# Mutating a minibinder against a BMT5-like domain protein

The target is the 25S rRNA (uridine-N(3))-methyltransferase BMT5-like domain-containing protein from Marchantiales.

Target sequence: MAVGTESTIPYSREQSLLLVGEGDFSFSSALATVLGRPFELISTSLDSEGLVRAKYAQSIKAVSNLKNCGAKIYYDFDATRNIFSNTQRFDRVIFNFPHAGYFKKPEWVKSVIFRHQDLILRFLRNASTMIRSDGEIHVTIQNYDPYNRWNIAELARKCGLRVKGLPLFDFSSYPGYCNRRGSGRRPGRTFPVRIGGQGRAVSECLSESFAGL

Starting binder sequence: MLSLKESKELIKKIPNMNREELKKALKEIFGVDEKALEFLADQVEEINERDGELTQEEVEEIEDGVFGDNATDEQEQLFKHLMMVLDEHKESR

Modelled complex:
């Protein structure tokens, strides 16, 4: 019967999926491969196509795979304000490892934390207009300090959302996914969420608050 | 081998350690070779003595010097915690 829950992912090929904030598109590509032929997978980056290619040589293969799986790709997509249409709704809106960009001050500094919180708040406001009533917004972050001080749950509450779950993000479920740095000293290098380490990432799974009825 | 909690408690004491104590603590926390250990100890002492705030670039440079591309997630988390504690210690005085 059941073999356990290893490699079970919270996405299915029957869902409508929006991925925002992609860097090298490796997550979208891995997800599309795992699902096979997803019903609807839209993958987006804030960067232009040229910038993605300049930053991430591996993006060419990932983008090709996404097209072969029938996915749609949009560049220059600002997750904090862009939409597809007033009636487009998704089962899942996914933002892995949001980051507000490079700052001279370290990530634990209060002003830097506020900038990341502002990005996420603006994203949640926009994304809440794009989910179905039983849909979810998934924000994945590192599960240690200072990222835990971003307090995604409080930001979600301000947008009429609640935390539905806090599963660990399992990179082994997505072969080929590399969460690369998008800016800073070493753009294109991964940061410490790799499977060999024990510091894991957590997905904040957010849904509409029941109180809005 | 120290737990994550034990490592963080030891890190709180680092700003007040002498060099001998510092190297012993860093070895217990990070488990790095002697070259990386000496480099990290030098950086901790320099940060602790100077007046300026850390920059993100400096944090990344030190991390690279200690671990290269090979930090475990736990090492990275504890390294960032160490840098934060050192940076905040100067401001609390």
């Amino acid at each position: 019967m059941a073999v356990g829950t290893e490699s079970t992912i919270p996405y299915s090929r029957e869902q409508s999926l929006l991925l925002v904030g992609e860097g090298d598109f490796s997550f979208s590509s891995a997800l599309a491969t795992v699902l096979g032929r997803p019903f609807e997978l839209i993958s987006t980056s804030l960067d232009s196509e040229g910038l993605v290619r300049a930053k991430y040589a591996q993006s060419i293969k990932a983008v090709s795979n996404l097209k072969n799986c029938g996915a749609k790709i949009y560049y220059d997509f600002d997750a904090t304000r862009n939409i597809f249409s007033n009636t487009q709704r998704f089962d899942r809106v996914i933002f892995n490892f949001p980051h507000a960009g490079y700052f001279k001050k370290p990530e634990w500094v209060k002003s830097v934390i506020f900038r990341h919180q502002d990005l996420i708040l603006r994203f949640l406001r926009n994304a809440s207009t794009m989910i179905r009533s039983d849909g979810e917004i998934h924000v994945t972050i590192q599960n240690y300090d200072p990222y835990n001080r971003w307090n995604i749950a409080e930001l979600a509450r301000k947008c009429g959302l609640r935390v539905k779950g806090l599963p660990l993000f399992d990179f082994s479920s997505y072969p080929g996914y590399c969460n690369r740095r998008g800016s800073g000293r070493r753009p294109g290098r991964t940061f410490p969420v790799r499977i060999g380490g024990q510091g894991r990432a957590v997905s904040e799974c957010l849904s509409e608050s029941f109180a809005g009825l | 081998m120290l737990s994550l909690k034990e490592s963080k408690e030891l890190i709180k004491k680092i700003p007040n350690m002498n060099r001998e104590e510092l190297k012993k603590a860093l070895k217990e926390i990070f488990g790095v070779d002697e070259k990386a250990l000496e480099f990290l100890a030098d950086q901790v002492e320099e940060i602790n003595e100077r007046d300026g705030e850390l920059t993100q670039e400096e944090v990344e440079e030190i991390e690279d010097g200690v671990f290269g591309d090979n930090a475990t997630d736990e090492q990275e988390q504890l390294f960032k915690h160490l840098m934060m504690v050192l940076d905040e210690h100067k401001e609390s005085r």

Every structure described here, and every gain, loss or lack of change in binding, is computed rather than measured.

## 1. M84K

Binder M84, in helix 5, rests against target W108 and D145. With lysine in its place, predicted affinity decreases sharply, and the variant has no reliable bound position. Lysine could in principle pair with D145, but burying a charge beside the tryptophan ring probably costs more than that pairing returns. The starting design stays.

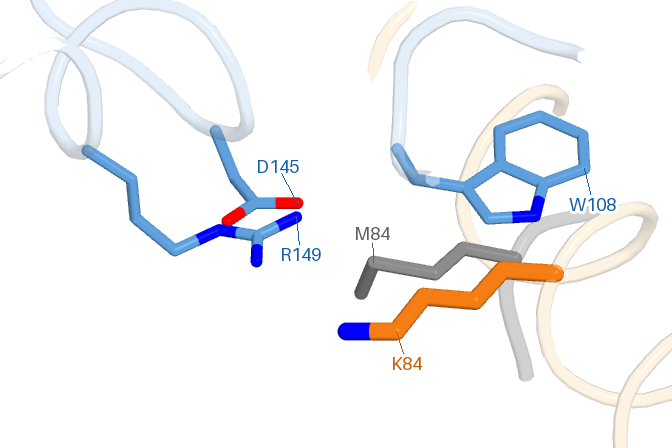
Binder mutation M84K near target W108, D145 and R149, with the old side chain gray, the new one orange and target residues blue. The close-ups each come from a single predicted structure, whose polar contacts are dashed; the discussion ignores those that don't recur across predictions.

## 2. M83Q

Binder M83, also in helix 5 and also touching target W108, becomes glutamine. Computed binding goes down steeply, and no dependable complex emerges. The two side chains are similar in length, so the likely problem is a polar amide where the ring favors a nonpolar partner.

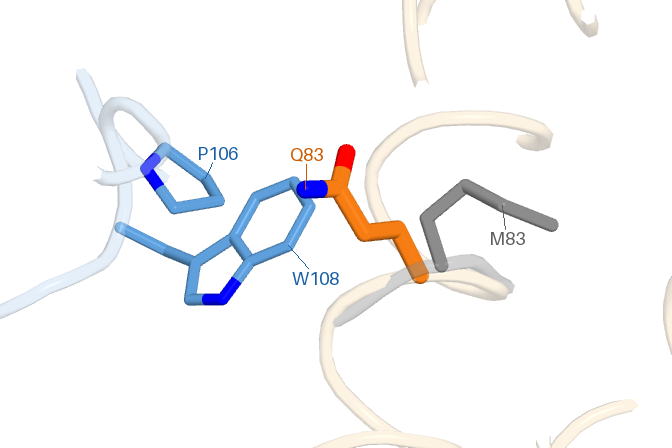
M83Q, overlaid on the earlier design's pose, with target P106 and W108.

## 3. M84L

Leucine replaces binder M84 against target W108 and D145. This is expected to reduce affinity greatly, and the binder's placement becomes uncertain. Hydrophobicity alone seems insufficient: leucine is shorter and branched, and may not follow the surface as flexible methionine does.

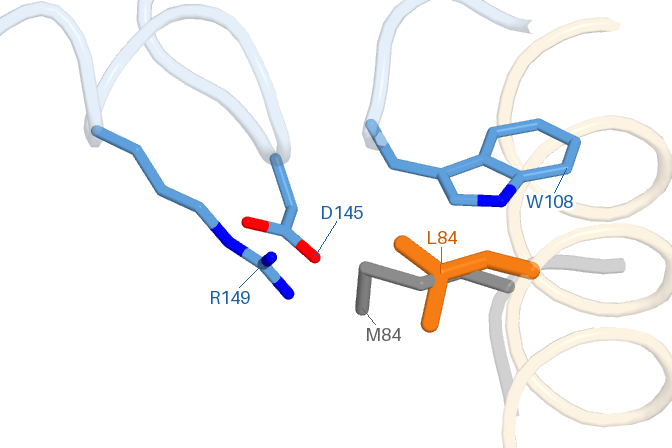
M84L beside target W108, D145 and R149.

## 4. L54Y and E76F

Two binder residues become aromatic: loop residue L54, which grazes target P106 and W108, and E76 in helix 5, which lies against target P192. The modelled interface deteriorates severely, leaving no trustworthy contacts to inspect. Added bulk or the lost negative charge could be responsible, and neither mutation can be singled out.

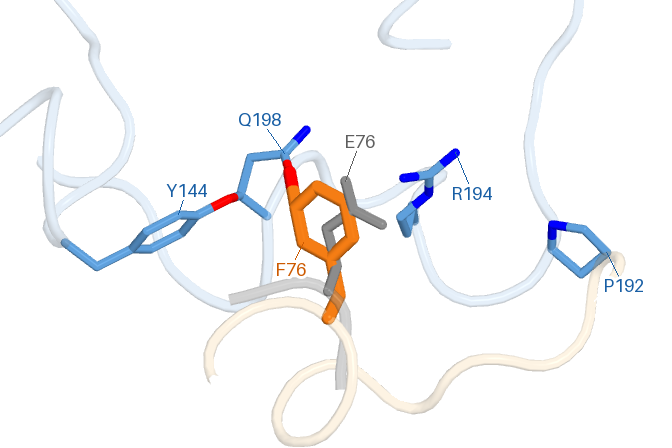
E76F with target Y144, P192, R194 and Q198.

## 5. Q56N and E60P

Both mutations fall in binder helix 4. Q56 touches target P106 and shares a backbone-to-backbone hydrogen bond with K104, while binder E60 lies along target R185 and hydrogen-bonds to its backbone. Predicted affinity decreases markedly, with no well-defined docking. Proline may distort the helix and the shorter asparagine may lose reach, but their effects are not separated.

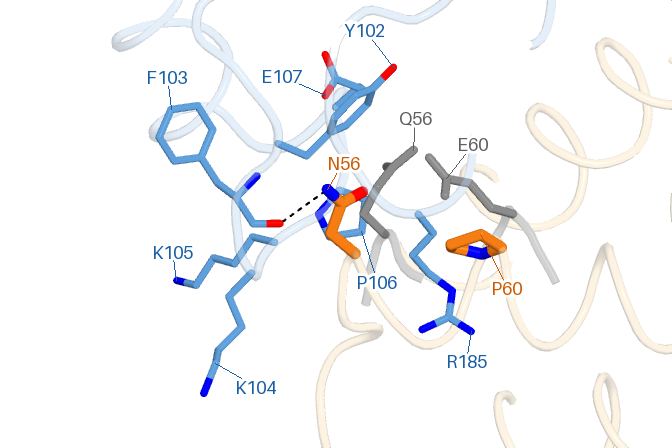
Q56N and E60P with target residues Y102 through E107 and R185.

## 6. E60K

This mutation reverses the charge of binder E60, the helix 4 neighbor of target R185. Computed binding goes far down, and the binder cannot be placed with confidence. Lysine cannot accept a hydrogen bond as glutamate does, and the target's arginine-rich loop probably repels it.

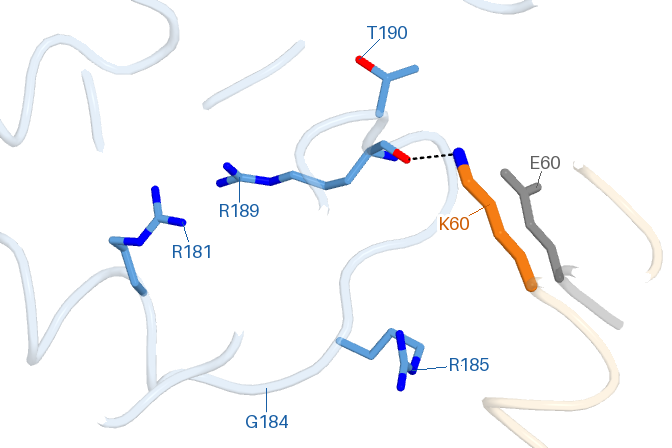
E60K near target R181, R185 and R189.

## 7. T55Y and M84F

Binder loop residue T55, in faint contact with target K104 and P106, becomes tyrosine, and binder M84, against target W108 and D145, becomes phenylalanine. Together they are expected to reduce affinity substantially. No convincing bound arrangement remains. A rigid ring may fit poorly in methionine's space, although T55Y could also contribute.

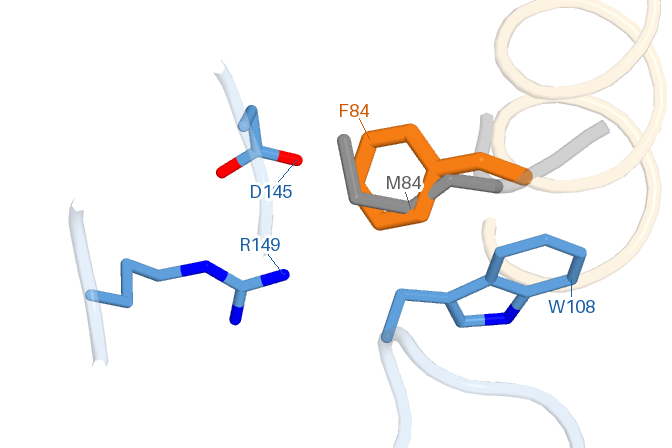
M84F alongside target W108, D145 and R149.

## 8. E61D

Binder E61, in helix 4, leans on target R185 and forms a salt bridge with it. Shortening it to aspartate leaves predicted affinity about the same. The binder shifts, and D61 pairs with both target R185 and R186. Binder K80 settles against target Y147, while binder D69 loses its salt bridge to target R186. The gains and losses appear to cancel, and E61 is retained.

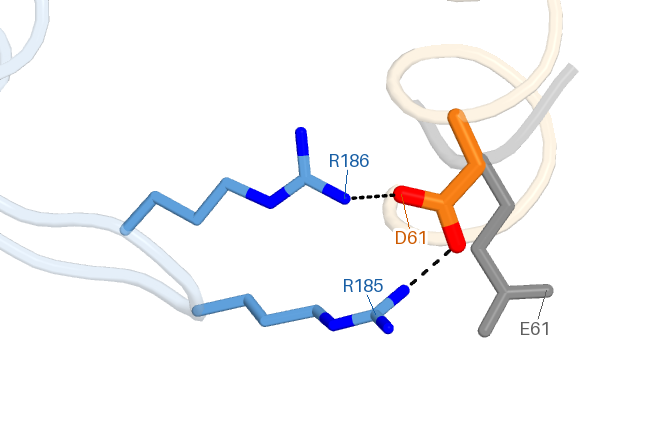
E61D with target R185 and R186.

## 9. E53D

Binder loop residue E53, which only brushes target K105, becomes aspartate. Computed binding is essentially unchanged. D53 makes no lasting contact with the target, suggesting that the original one contributes little. The starting sequence remains the best design so far.

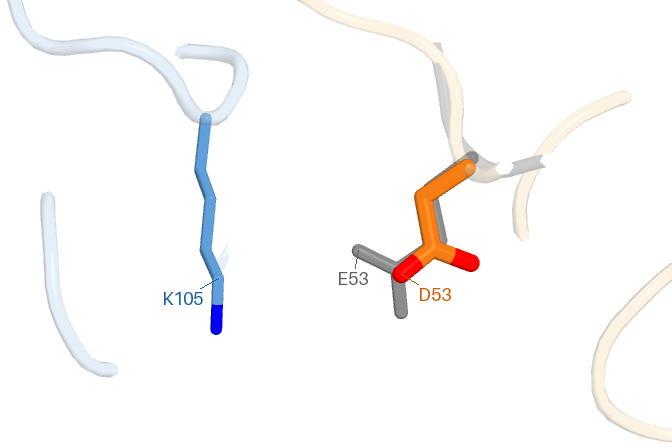
E53D and target K105.

## 10. K80I

Isoleucine replaces binder K80, a helix 5 residue that hydrogen-bonds to target Y147. Predicted affinity increases. I80 sits against target W108, and binder T55 gains contact with target K104. Extending the nonpolar surface around the tryptophan is probably worth more than the lost hydrogen bond. K80I is carried forward in the new best design so far.

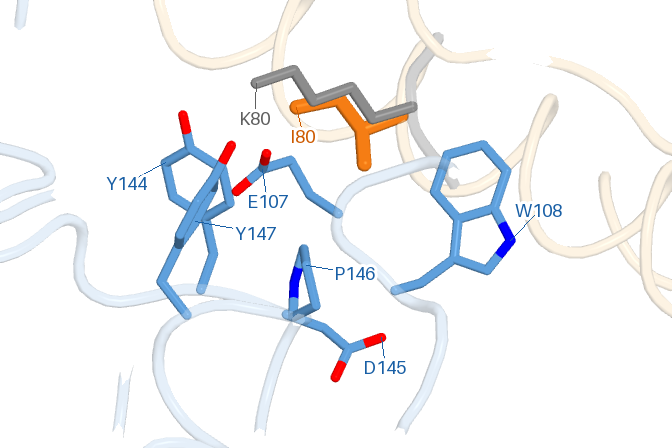
K80I among target W108, Y144, P146 and Y147.

## 11. E63M and D73W

Binder E63, in helix 4, has no persistent target contact and becomes methionine. Binder D73, in helix 5, now touches target R200 and becomes tryptophan. Computed binding stays about level with the K80I design.

M63 meets target R194, and W73 spreads over a patch including target Q142, Y144, F171, V193 and R200. However, binder T55 loses its contact with target K104, and binder D64 its salt bridge to target R189. These losses may offset the added surface. Neither mutation is kept.

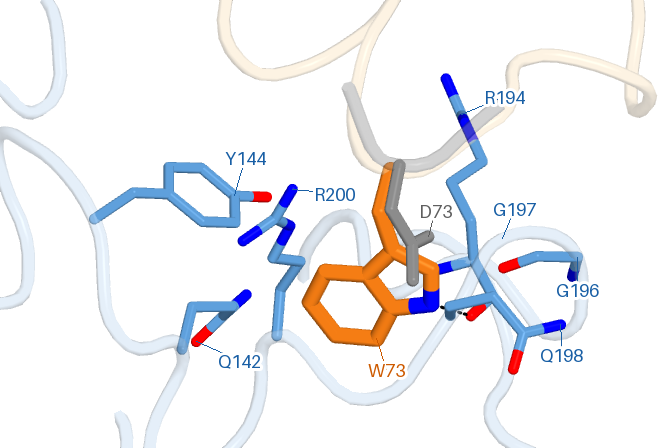
D73W with target Q142, Y144, R194, G197, Q198 and R200.

## 12. E57A and M84A

Alanine replaces both binder E57, a helix 4 residue marginally touching target R185, and binder M84, which meets target W108 and D145. The modelled interface deteriorates badly, and the binding geometry is unresolved. Uncovering part of the tryptophan is a plausible cause, but removing an acid near the basic loop may matter too.

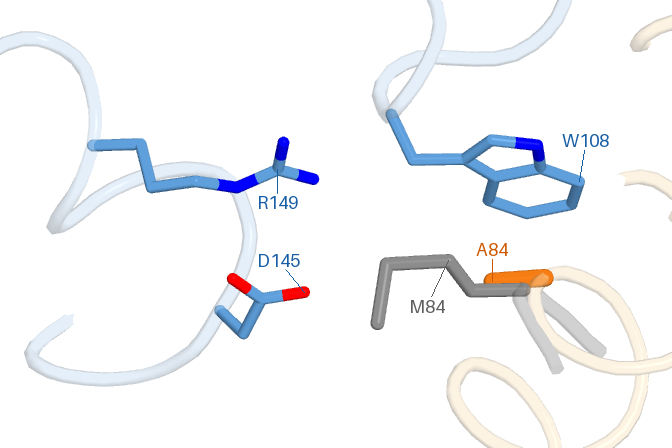
M84A near target W108, D145 and R149.

## 13. D73W

Binder D73, next to target R200, becomes tryptophan as the only change to the K80I design. Predicted affinity hardly moves. W73 contacts target Q142, Y144, F171 and R200. Binder E60 and G68 gain hydrogen bonds to target R185 and R189 respectively, and binder E63 forms a salt bridge with target R181. These added contacts do not explain the neutral result, and the variant is not adopted.

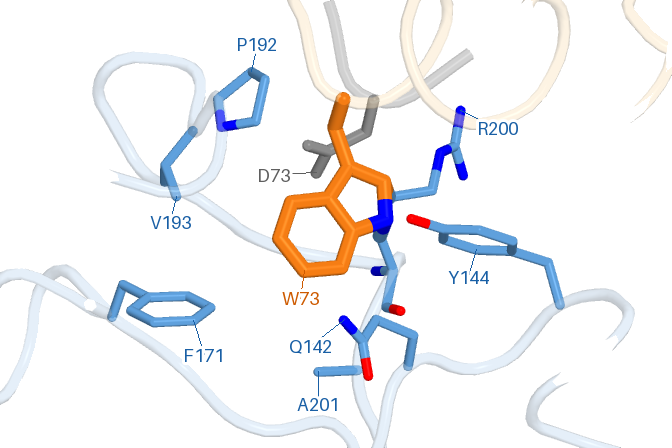
D73W among target Q142, Y144, F171, P192, V193 and R200.

## 14. E74D and Q77D

Two residues of binder helix 5 become aspartate: E74, which has no stable target partner, and Q77, which rests on target Y144. The modelled interface improves. Both aspartates form salt bridges with target R200, and D77 keeps the Y144 contact. Binder D73 also reaches Y144, while binder I80 adds target P146 and Y147.

The short acids probably secure the arginine and help seat the helix, though their individual shares are unknown. Both join K80I in the best design so far.

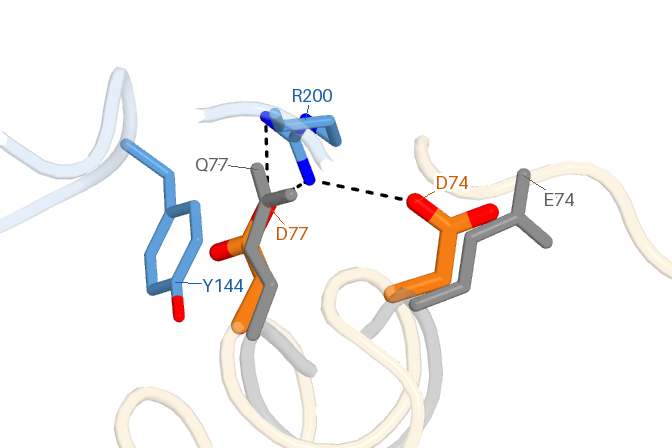
E74D and Q77D with target Y144 and R200.

## 15. E57R and M84Y

Binder E57 in helix 4, now lightly touching target Y102, becomes arginine, and binder M84, against target W108, becomes tyrosine. Computed binding goes down by a wide margin. R57 finds no steady partner. Y84 still touches W108, but binder D73 loses target Y144, and binder I80 loses target P146 and Y147. The bulkier ring may displace helix 5, and the added positive charge may also be unfavorable. Both mutations are dropped.

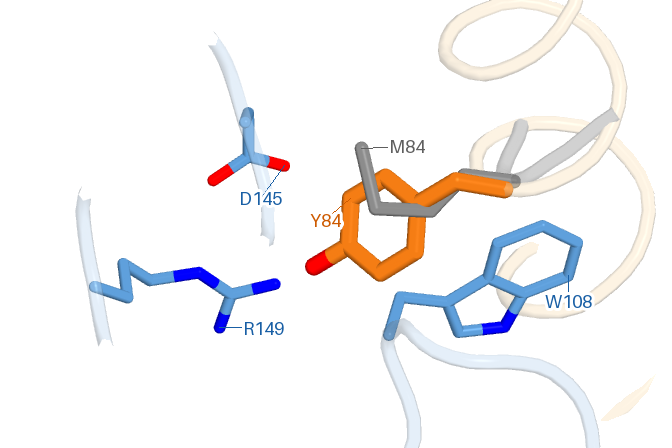
M84Y beside target W108, D145 and R149.

## 16. Q56H

Histidine replaces binder Q56 in helix 4, which touches target P106 and E107 and hydrogen-bonds to the backbones of K104 and E107. Little change in affinity is expected. H56 keeps the K104 bond and exchanges the other contacts for target Y102, while binder D73 gains a salt bridge to target R194. The K104 bond uses only main-chain atoms, which may help explain the tolerance. Q56 stays.

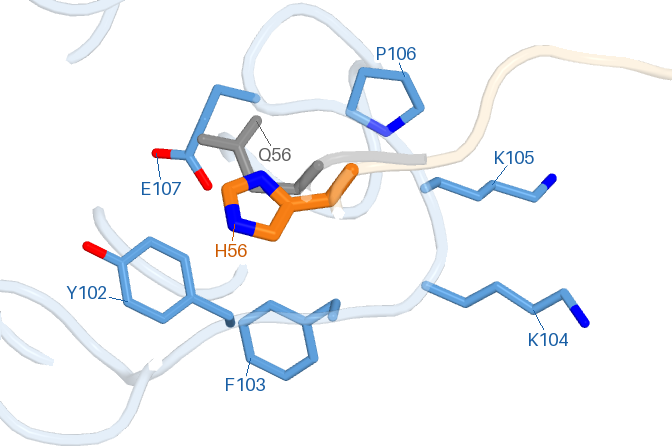
Q56H along target residues Y102 through E107.

## 17. D73W

Tryptophan replaces binder D73 in the design carrying E74D, Q77D and K80I. Here the aspartate touches target Y144, G199 and R200 and hydrogen-bonds to the R200 backbone. Computed binding goes up. W73 nestles among target F97, Q142, Y144, F171, G197 and R200, and binder M84 regains contact with target D145.

The same mutation is neutral without E74D and Q77D, so its benefit appears to depend on that pair. By holding R200, the aspartates may position the indole to reach further into the aromatic patch, as far as F97. D73W is carried forward.

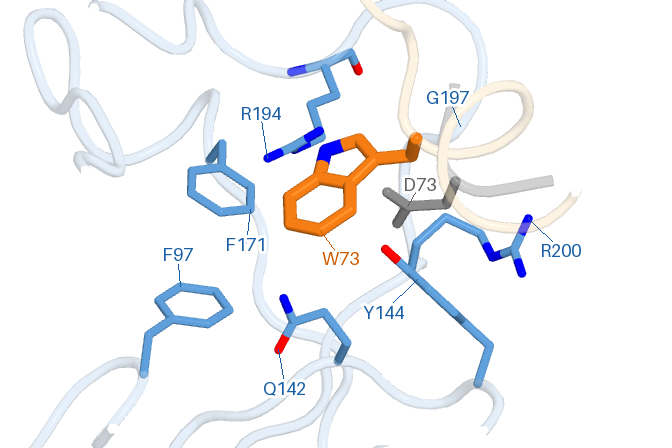
D73W with target F97, Q142, Y144, F171, G197 and R200.

## 18. M84K and K90I

In binder helix 5, M84, against target W108 and D145, becomes lysine, and K90, with no regular target contact, becomes isoleucine. Predicted affinity decreases strongly. K84 touches W108 and forms a salt bridge with D145, but also lies close to the positively charged target R149. Binder E57 gains contact with target Y102. Repulsion and charge burial probably outweigh these gains, consistent with M84K alone, although K90I may play a part. Neither is retained.

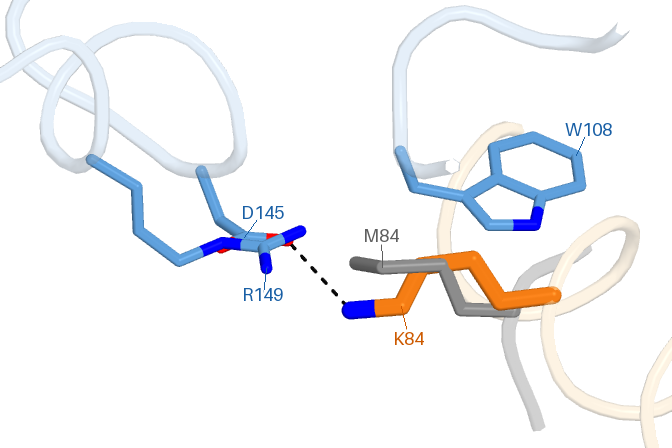
M84K with target W108, D145 and R149.

## The best design overall

The best design comes from variant 17 and carries D73W, E74D, Q77D and K80I. Its interface is confidently modelled, and its predicted affinity is far above that of the starting binder.

Final sequence: MLSLKESKELIKKIPNMNREELKKALKEIFGVDEKALEFLADQVEEINERDGELTQEEVEEIEDGVFGDNATWDQEDLFIHLMMVLDEHKESR

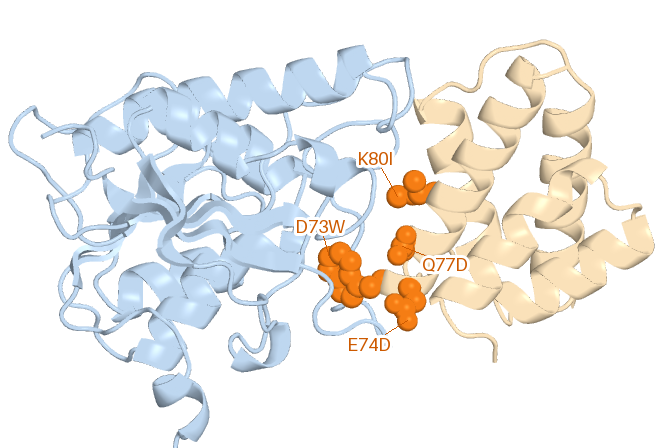
The whole final complex, with the target pale blue, the binder pale orange and side chains that differ from the start as orange spheres.

## What this target wants from a binder

The predictions favor nonpolar cover for target W108, supplied by binder L54, V59, I80, M83 and M84, with a hydrogen bond from D87. Position 84 appears to need slender, flexible methionine. Lysine and leucine each sharply reduce predicted affinity, as do double mutations that put alanine, phenylalanine or tyrosine there. Polar glutamine at 83 is similarly disfavored.

They also favor acids facing the target's arginines. Binder E60 and E63 pair with target R181, binder E61 with target R185, and binder D64 and D69 with target R186 and R189. A shorter acid is tolerated at 61, whereas a positive charge at 60 is best avoided. Binder position 56 holds target K104 through its backbone and accepts glutamine or histidine.

Finally, the models favor aspartates at binder 74 and 77 for target R200, together with tryptophan at binder 73 against target F97, Y144 and F171. That tryptophan is expected to enhance affinity only in the variant that also has the aspartates, so a larger contact surface is not enough by itself.